Client: A lone tryptophan sits among the many arginines of my target, an RNA-binding S4 domain-containing protein from Sphingomonadales. What does this surface want from a nanobody?

The target: MRLDLLLCRLRFAKSRAVAQRWIGEGHIRCNGERVVRIDRPITAGDVLTLPIGRGVRVIAIETLPERRGPAGEAQAHYRVLDA

The starting nanobody: EVQLVESGGGLVQPGGSLRLSCAASGFTFDDDTSIHWVRRAPGKGEELVARIDVGDGDTYYADSVKGRFTISADISKNTAYLQMNSLRVEDTAVYYCAREEWEDIRGGHRELGDHWGQGTLVTVSS

Computed backbone of the complex, before any changes:
Amino acid sequence: MRLDLLLCRLRFAKSRAVAQRWIGEGHIRCNGERVVRIDRPITAGDVLTLPIGRGVRVIAIETLPERRGPAGEAQAHYRVLDA
Amino acid sequence: EVQLVESGGGLVQPGGSLRLSCAASGFTFDDDTSIHWVRRAPGKGEELVARIDVGDGDTYYADSVKGRFTISADISKNTAYLQMNSLRVEDTAVYYCAREEWEDIRGGHRELGDHWGQGTLVTVSS
């Protein structure tokens, strides 16, 4: 699943345009490696490092969302590994 | 001043249809605008019914309304719509239009809050 769409469906970005800019800034990591391609394929089991606020959020993707639902639905697709 | 004004509610028989409108003022729909409908039924909490992301047209529907309701937006009229078909008694609620509020922080941080309208009552009854 494309990284830009994933970030929107998991409610980390309000729009795909915002997600694309965020990815392009080079601050997101997948499995420890920097990602700058907005269409980077993400699969279940991948670990994302997201710079959020004053810290980072590390999440493991457990399932891929099929829609941009409410926050609780989005949160069911990933597990927070470290605060 | 940002305002969202809902209209189109009323009394309808089961199986009937209604179209709700949400007219926006104080801001203009753009590629980063997300509009949604929330309903509050007596004795129940809030339910997110449908959402549209104006920029790419991506939509969400609650399972309870999927296949029966359609959300849309008309940028030229600065208005969102909820077409409700095959209405059921359990659809009876006050329906609110809302705009997602986001804080754009370095690193994609978001703060989800909503700006709400006053609501429009939909009653589905024989």

Consultant: Every structure and outcome here comes from computation, and none has been confirmed by experiment. Each round edits the incumbent, meaning the best binder so far. Numbering runs sequentially along each chain, with no antibody scheme.

Client: What comes of Glu100 to Tyr, in CDR3?

Consultant: A predicted loss, so Glu100 stays. Neither this variant nor the starting nanobody docks convincingly, which leaves no contacts to explain it.

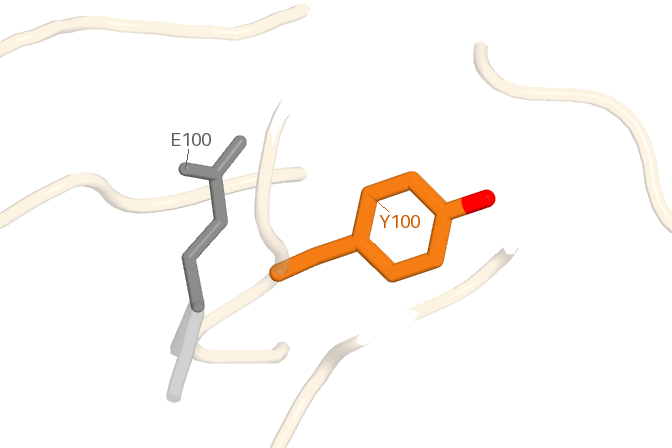
Glu100 to Tyr, with the old side chain gray, the new one orange and target residues blue, though none is near enough to appear here. Throughout, dashed lines are the polar contacts of just the one model drawn; some don't hold up in repeat predictions, and the text doesn't count them.

Client: And His109 to Asn with Glu111 to Gln, also in CDR3?

Consultant: A predicted gain, making this the incumbent. The binder now finds a credible pose, though neither new residue holds a consistent target contact. Their contributions cannot be separated.

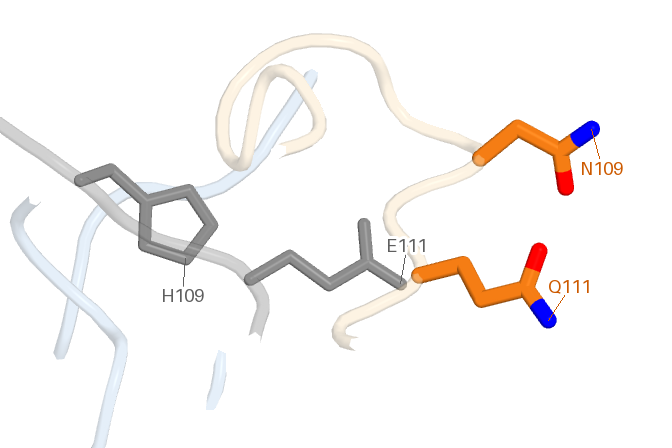
His109 to Asn and Glu111 to Gln, with no target residue close enough to draw.

Client: What about Gly113 to Phe, further along that loop?

Consultant: That is a large predicted loss. Gly113 has no lasting target contact, yet with Phe the pose becomes uncertain. The loop may need glycine's flexibility or small size.

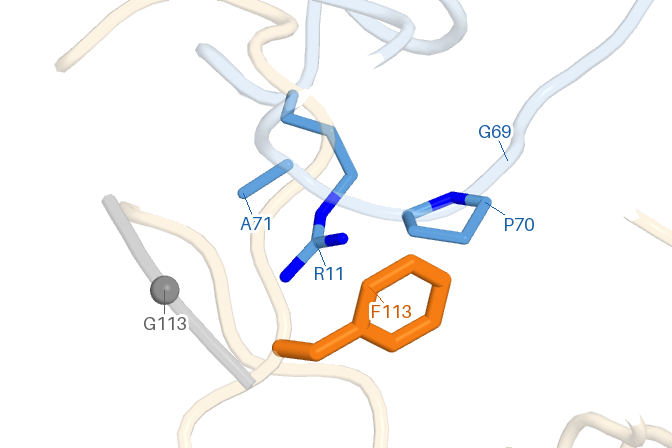
Gly113 to Phe, near target Arg11, Gly69, Pro70 and Ala71.

Client: Take Asp32 to Gly and Ser34 to Asn in CDR1, with Ile105 to Leu in CDR3.

Consultant: Together they give a predicted gain, and all are kept. Position 32 gives up a faint contact with target Lys14. Position 34 trades a hydrogen bond to target Arg68 for light contact with it and Lys14, while packing at 105 moves from target Ile52 to Gly53. Elsewhere, binder Trp102 settles against target Phe12, and binder Gln111 against target Arg11. That packing may offset the lost polar bonds, but no single edit earns the credit.

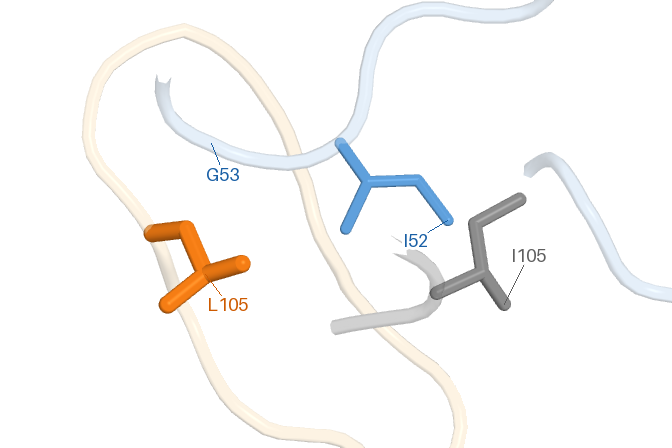
Ile105 to Leu, beside target Ile52 and Gly53.

Client: How does Asp114 to Tyr fare, late in CDR3?

Consultant: It joins the incumbent with a predicted gain. Asp114 has a salt bridge to target Arg11 and contacts with Pro70 and Ala71, whereas Tyr only grazes Arg11. However, the pose shifts: binder Asp31 gains a hydrogen bond to target Ser15, and binder Tyr60 rests on target Gly69 and Pro70. The benefit probably lies in that repositioning.

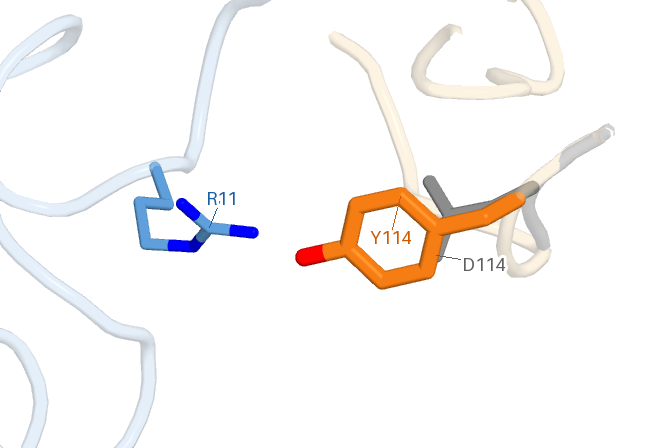
Asp114 to Tyr, beside target Arg11.

Client: Then Asp31 to Trp, in CDR1?

Consultant: A predicted loss. The hydrogen bond to target Ser15 disappears, and Trp finds no stable partner. A small polar group seems better suited to that serine.

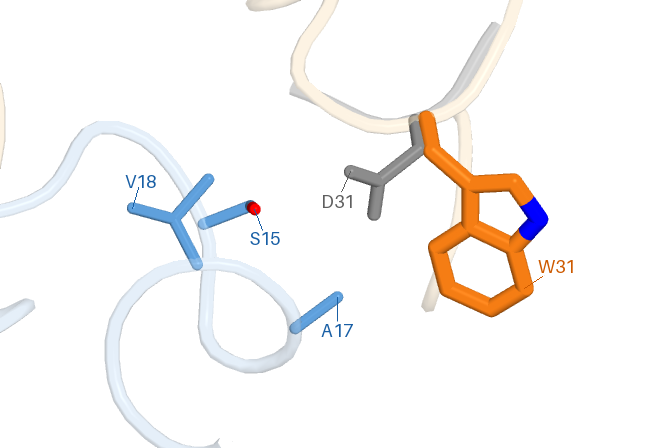
Asp31 to Trp, near target Ser15, Ala17 and Val18.

Client: Suppose Asn34 to Tyr in CDR1 comes with Trp102 to Glu and Gly107 to Trp in CDR3.

Consultant: The predicted loss is large. In the incumbent, Trp102 leans on target Arg11 and Lys14, Asn34 skims target Lys14 and Arg68, and Gly107 just reaches target Trp22, the lone tryptophan. The variant has no reliable pose. Removing an aromatic face from those long basic side chains could be responsible, as could crowding at either other position.

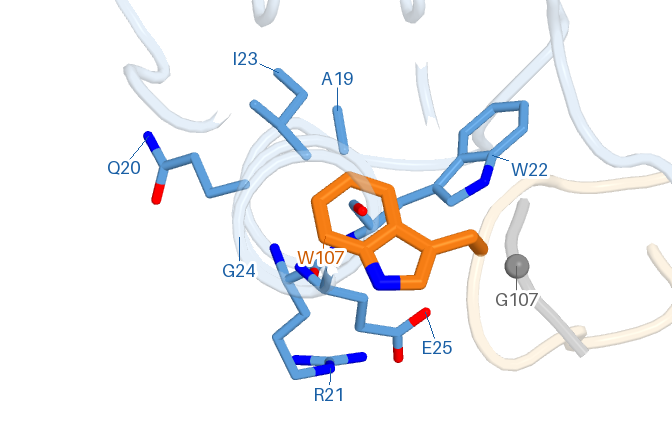
Gly107 to Trp, near target Ala19 through Glu25, including Trp22.

Client: What does Gly108 to Ile do in CDR3?

Consultant: It brings a predicted loss. Glycine lies lightly against target Phe12, Val18 and Trp22, while Ile brushes Trp22 and the Pro51 to Gly53 stretch. Binder Asn109 loses its backbone hydrogen bond with target Phe12, and binder Asp104 its salt bridge with target Lys14, suggesting that the added bulk displaces the loop.

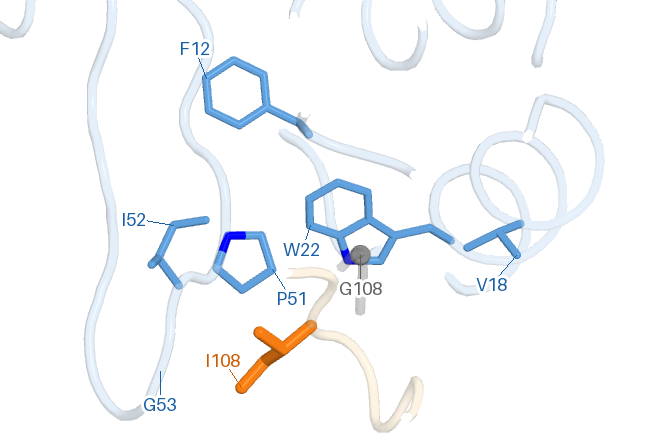
Gly108 to Ile, among target Phe12, Val18, Trp22, Pro51, Ile52 and Gly53.

Client: And Asp104 to Tyr, in the same loop?

Consultant: A large predicted loss follows. Tyr lies against target Lys14 and hydrogen-bonds to it, but the salt bridge that Asp makes there is gone. Neutral contact appears to be a poor substitute for an opposite charge at this position.

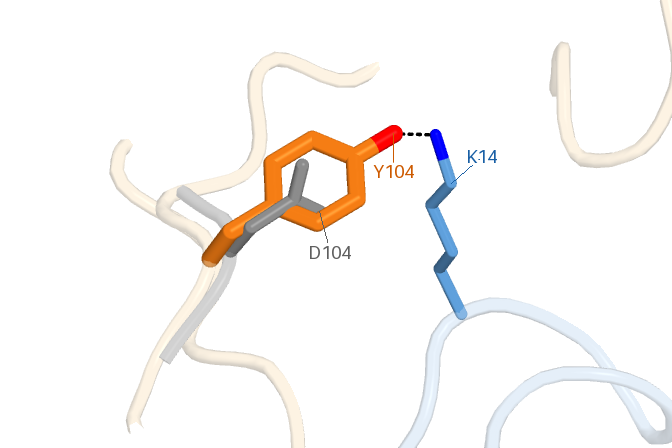
Asp104 to Tyr, beside target Lys14.

Client: What about Gly32 to Asp, restoring the original CDR1 residue?

Consultant: That is a predicted loss, so Gly stays. Glycine only skims target Lys14 and Ser15, whereas Asp forms a salt bridge with the first and a hydrogen bond with the second. Meanwhile binder Asp31 loses its own bond to Ser15. The neighboring acids may compete, but the contacts alone do not explain the result.

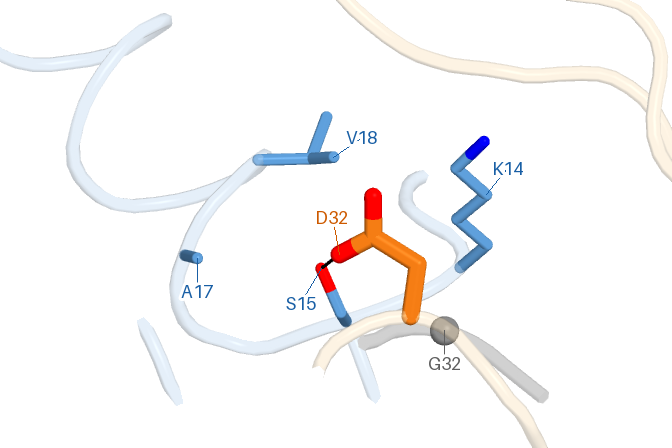
Gly32 to Asp, near target Lys14, Ser15, Ala17 and Val18.

Client: How does Leu105 to Val turn out, back in CDR3?

Consultant: It yields a predicted loss. Leu makes only glancing contact with target Ile52 and Gly53 at this stage. Val nestles against both, and binder Arg106 gains a backbone hydrogen bond with Gly53. These closer contacts leave the loss unexplained.

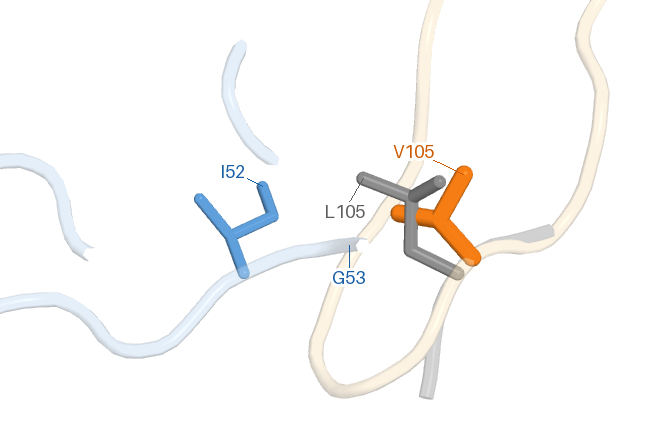
Leu105 to Val, beside target Ile52 and Gly53.

Client: Consider Asp31 to Asn in CDR1, with Arg106 to Lys and Gly108 to Leu in CDR3.

Consultant: The set gives a large predicted loss. Asn31 keeps only a trace of contact with target Ser15, and position 106 moves its faint contact from target Glu25 to Trp22 and Gly53. Leu108 fills the hydrophobic patch around target Phe12 and Trp22 far more than glycine does, and bonds to the Pro51 backbone. Yet the bridge from binder Asp104 to target Lys14 breaks, as it does with Ile108. Bulk there may be costly, though the other edits could share the blame.

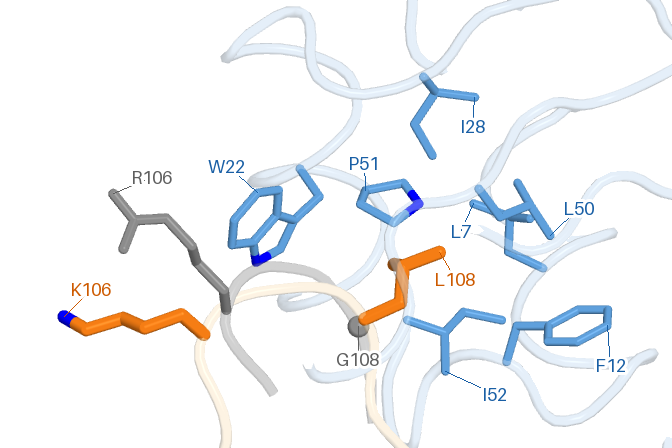
Gly108 to Leu and Arg106 to Lys, near target Phe12, Trp22, Leu50, Pro51 and Ile52.

Client: What happens with Arg51 to Trp, in CDR2?

Consultant: There is a large predicted loss. Binder Arg51 lies along target Arg68 and hydrogen-bonds to its backbone, despite their like charges. Trp keeps both contacts and removes the repulsion, so the contacts offer no clear cause.

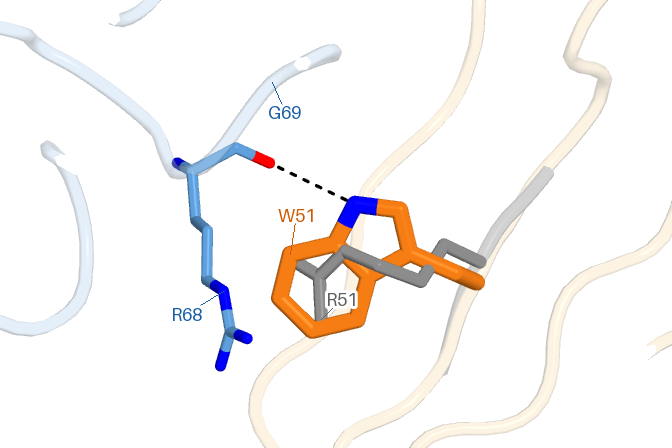
Arg51 to Trp, beside target Arg68 and Gly69.

Client: And Gln111 to Tyr, in CDR3?

Consultant: A predicted gain makes it the incumbent. Gln hydrogen-bonds to target Arg11, which Tyr merely brushes. Elsewhere in the loop, though, binder Leu105 settles on target Ile52, and binder Arg106 pairs its backbone with target Gly53. Tyr may help indirectly by shaping the loop.

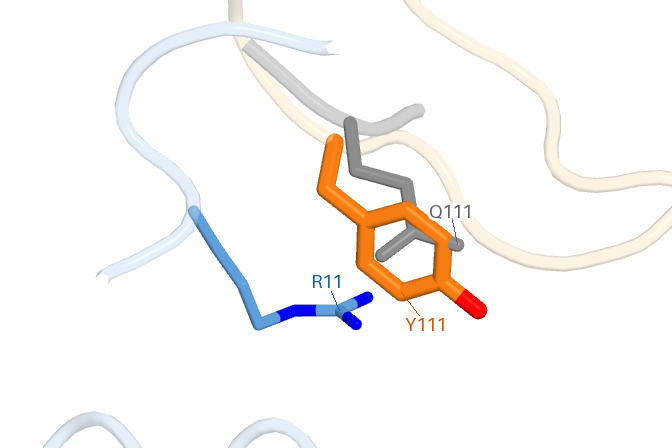
Gln111 to Tyr, beside target Arg11.

Client: What of Asp31 to Leu, Asp56 to Trp and Asn109 to Gln, one in each CDR?

Consultant: They produce a large predicted loss, with no dependable pose. In the incumbent, Asp31 bonds to target Ser15 and Asp56 grazes target Arg16. Asn109 fits against target Ala13 and Lys14 while bonding to the backbones of Phe12 and Lys14. A longer amide might spoil that fit, and shedding two acids might hurt against a basic surface, but neither effect is isolated.

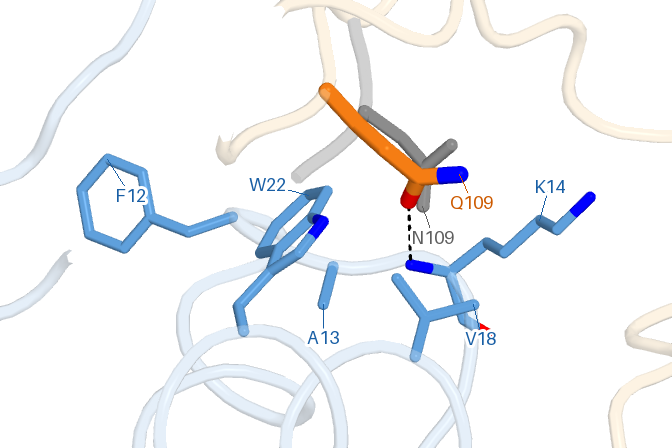
Asn109 to Gln, near target Phe12, Ala13, Lys14, Val18 and Trp22.

Client: How about Arg51 to Gln, in CDR2?

Consultant: The result is a predicted loss. Gln still touches target Arg68 but lacks the bond to its backbone. Binder Asn34 and Asp53 pick up polar contacts with Arg68, while binder Asp63 loses its salt bridge to target Arg67. Since Trp also falls short, arginine's combination of reach, flexibility and hydrogen bonding may be what suits this spot.

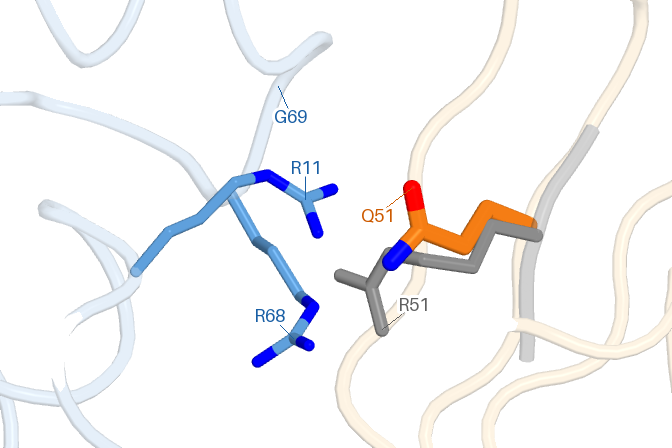
Arg51 to Gln, near target Arg11, Arg68 and Gly69.

Client: And Leu105 to Asn, in CDR3?

Consultant: The prediction is essentially level, and the incumbent keeps Leu. Asn still rests on target Ile52 and swaps packing on Gly53 for a hydrogen bond to its backbone. Binder Arg106 gains contacts with target Trp22, Pro51 and Ile52 but loses its bond to Gly53, and the salt bridges to target Lys14 and Arg67 go. These changes seem to cancel.

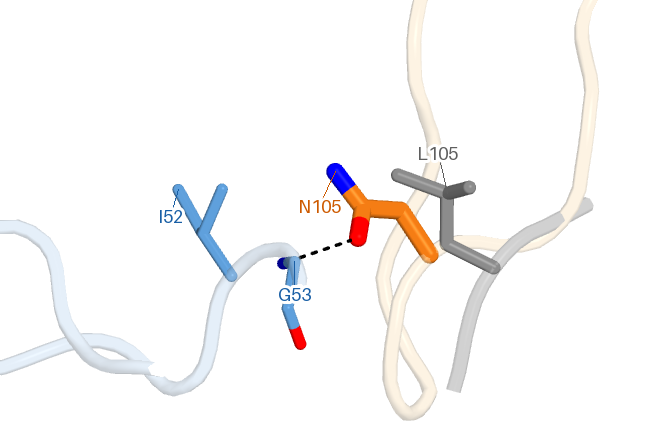
Leu105 to Asn, beside target Ile52 and Gly53.

Client: What does a round pairing Leu105 to Tyr with Asn109 to Trp give?

Consultant: A large predicted loss. Tyr105 gives up the packing on target Ile52 and hardly reaches Gly53. Trp109 meets target Val18 in place of the bonds to the Phe12 and Lys14 backbones. The rings may be too bulky for this part of CDR3, though their effects cannot be told apart.

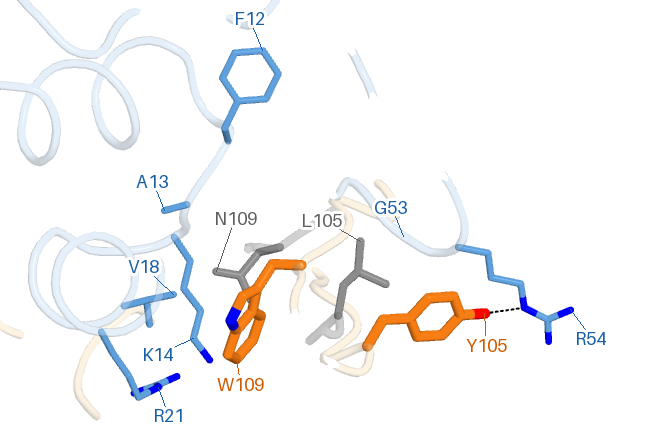
Asn109 to Trp and Leu105 to Tyr, near target Phe12, Ala13, Lys14, Val18 and Gly53.

Client: Which design comes out best overall?

Consultant: The one carrying Asp32 to Gly, Ser34 to Asn, Ile105 to Leu, His109 to Asn, Glu111 to Tyr and Asp114 to Tyr. It shows a large predicted gain over the start, with a confidently modelled interface.

Its sequence: EVQLVESGGGLVQPGGSLRLSCAASGFTFDDGTNIHWVRRAPGKGEELVARIDVGDGDTYYADSVKGRFTISADISKNTAYLQMNSLRVEDTAVYYCAREEWEDLRGGNRYLGYHWGQGTLVTVSS

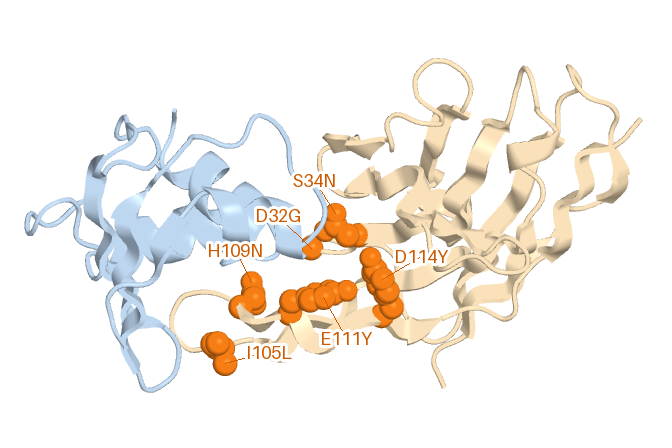
The final complex, with the target pale blue, the binder pale orange and side chains that differ from the start as orange spheres.

Client: So what does this target want from a binder?

Consultant: The predictions favor well-placed acids facing its basic residues: binder Glu100 with target Arg11 and Arg68, Asp104 with target Lys14, and Asp63 with target Arg67. They also favor binder Asp31 as a hydrogen-bond acceptor for target Ser15, and binder Arg51 reaching the target Arg68 backbone. Aromatic packing comes from binder Trp102 on target Arg11 and Lys14, and binder Tyr60 on the target's Arg67 to Pro70 loop.

CDR3 does best following the target backbone closely, with compact Asn109 at target Phe12 to Lys14, and Leu105 and Arg106 at target Ile52 and Gly53. Asn is tolerated at binder position 105, and Tyr is preferred at 111 and 114 despite little direct contact. The predictions argue against enlarging binder Gly108 or Gly113, putting an acid back at 32, or trading Asp31, Arg51 or Asp104 for a large ring.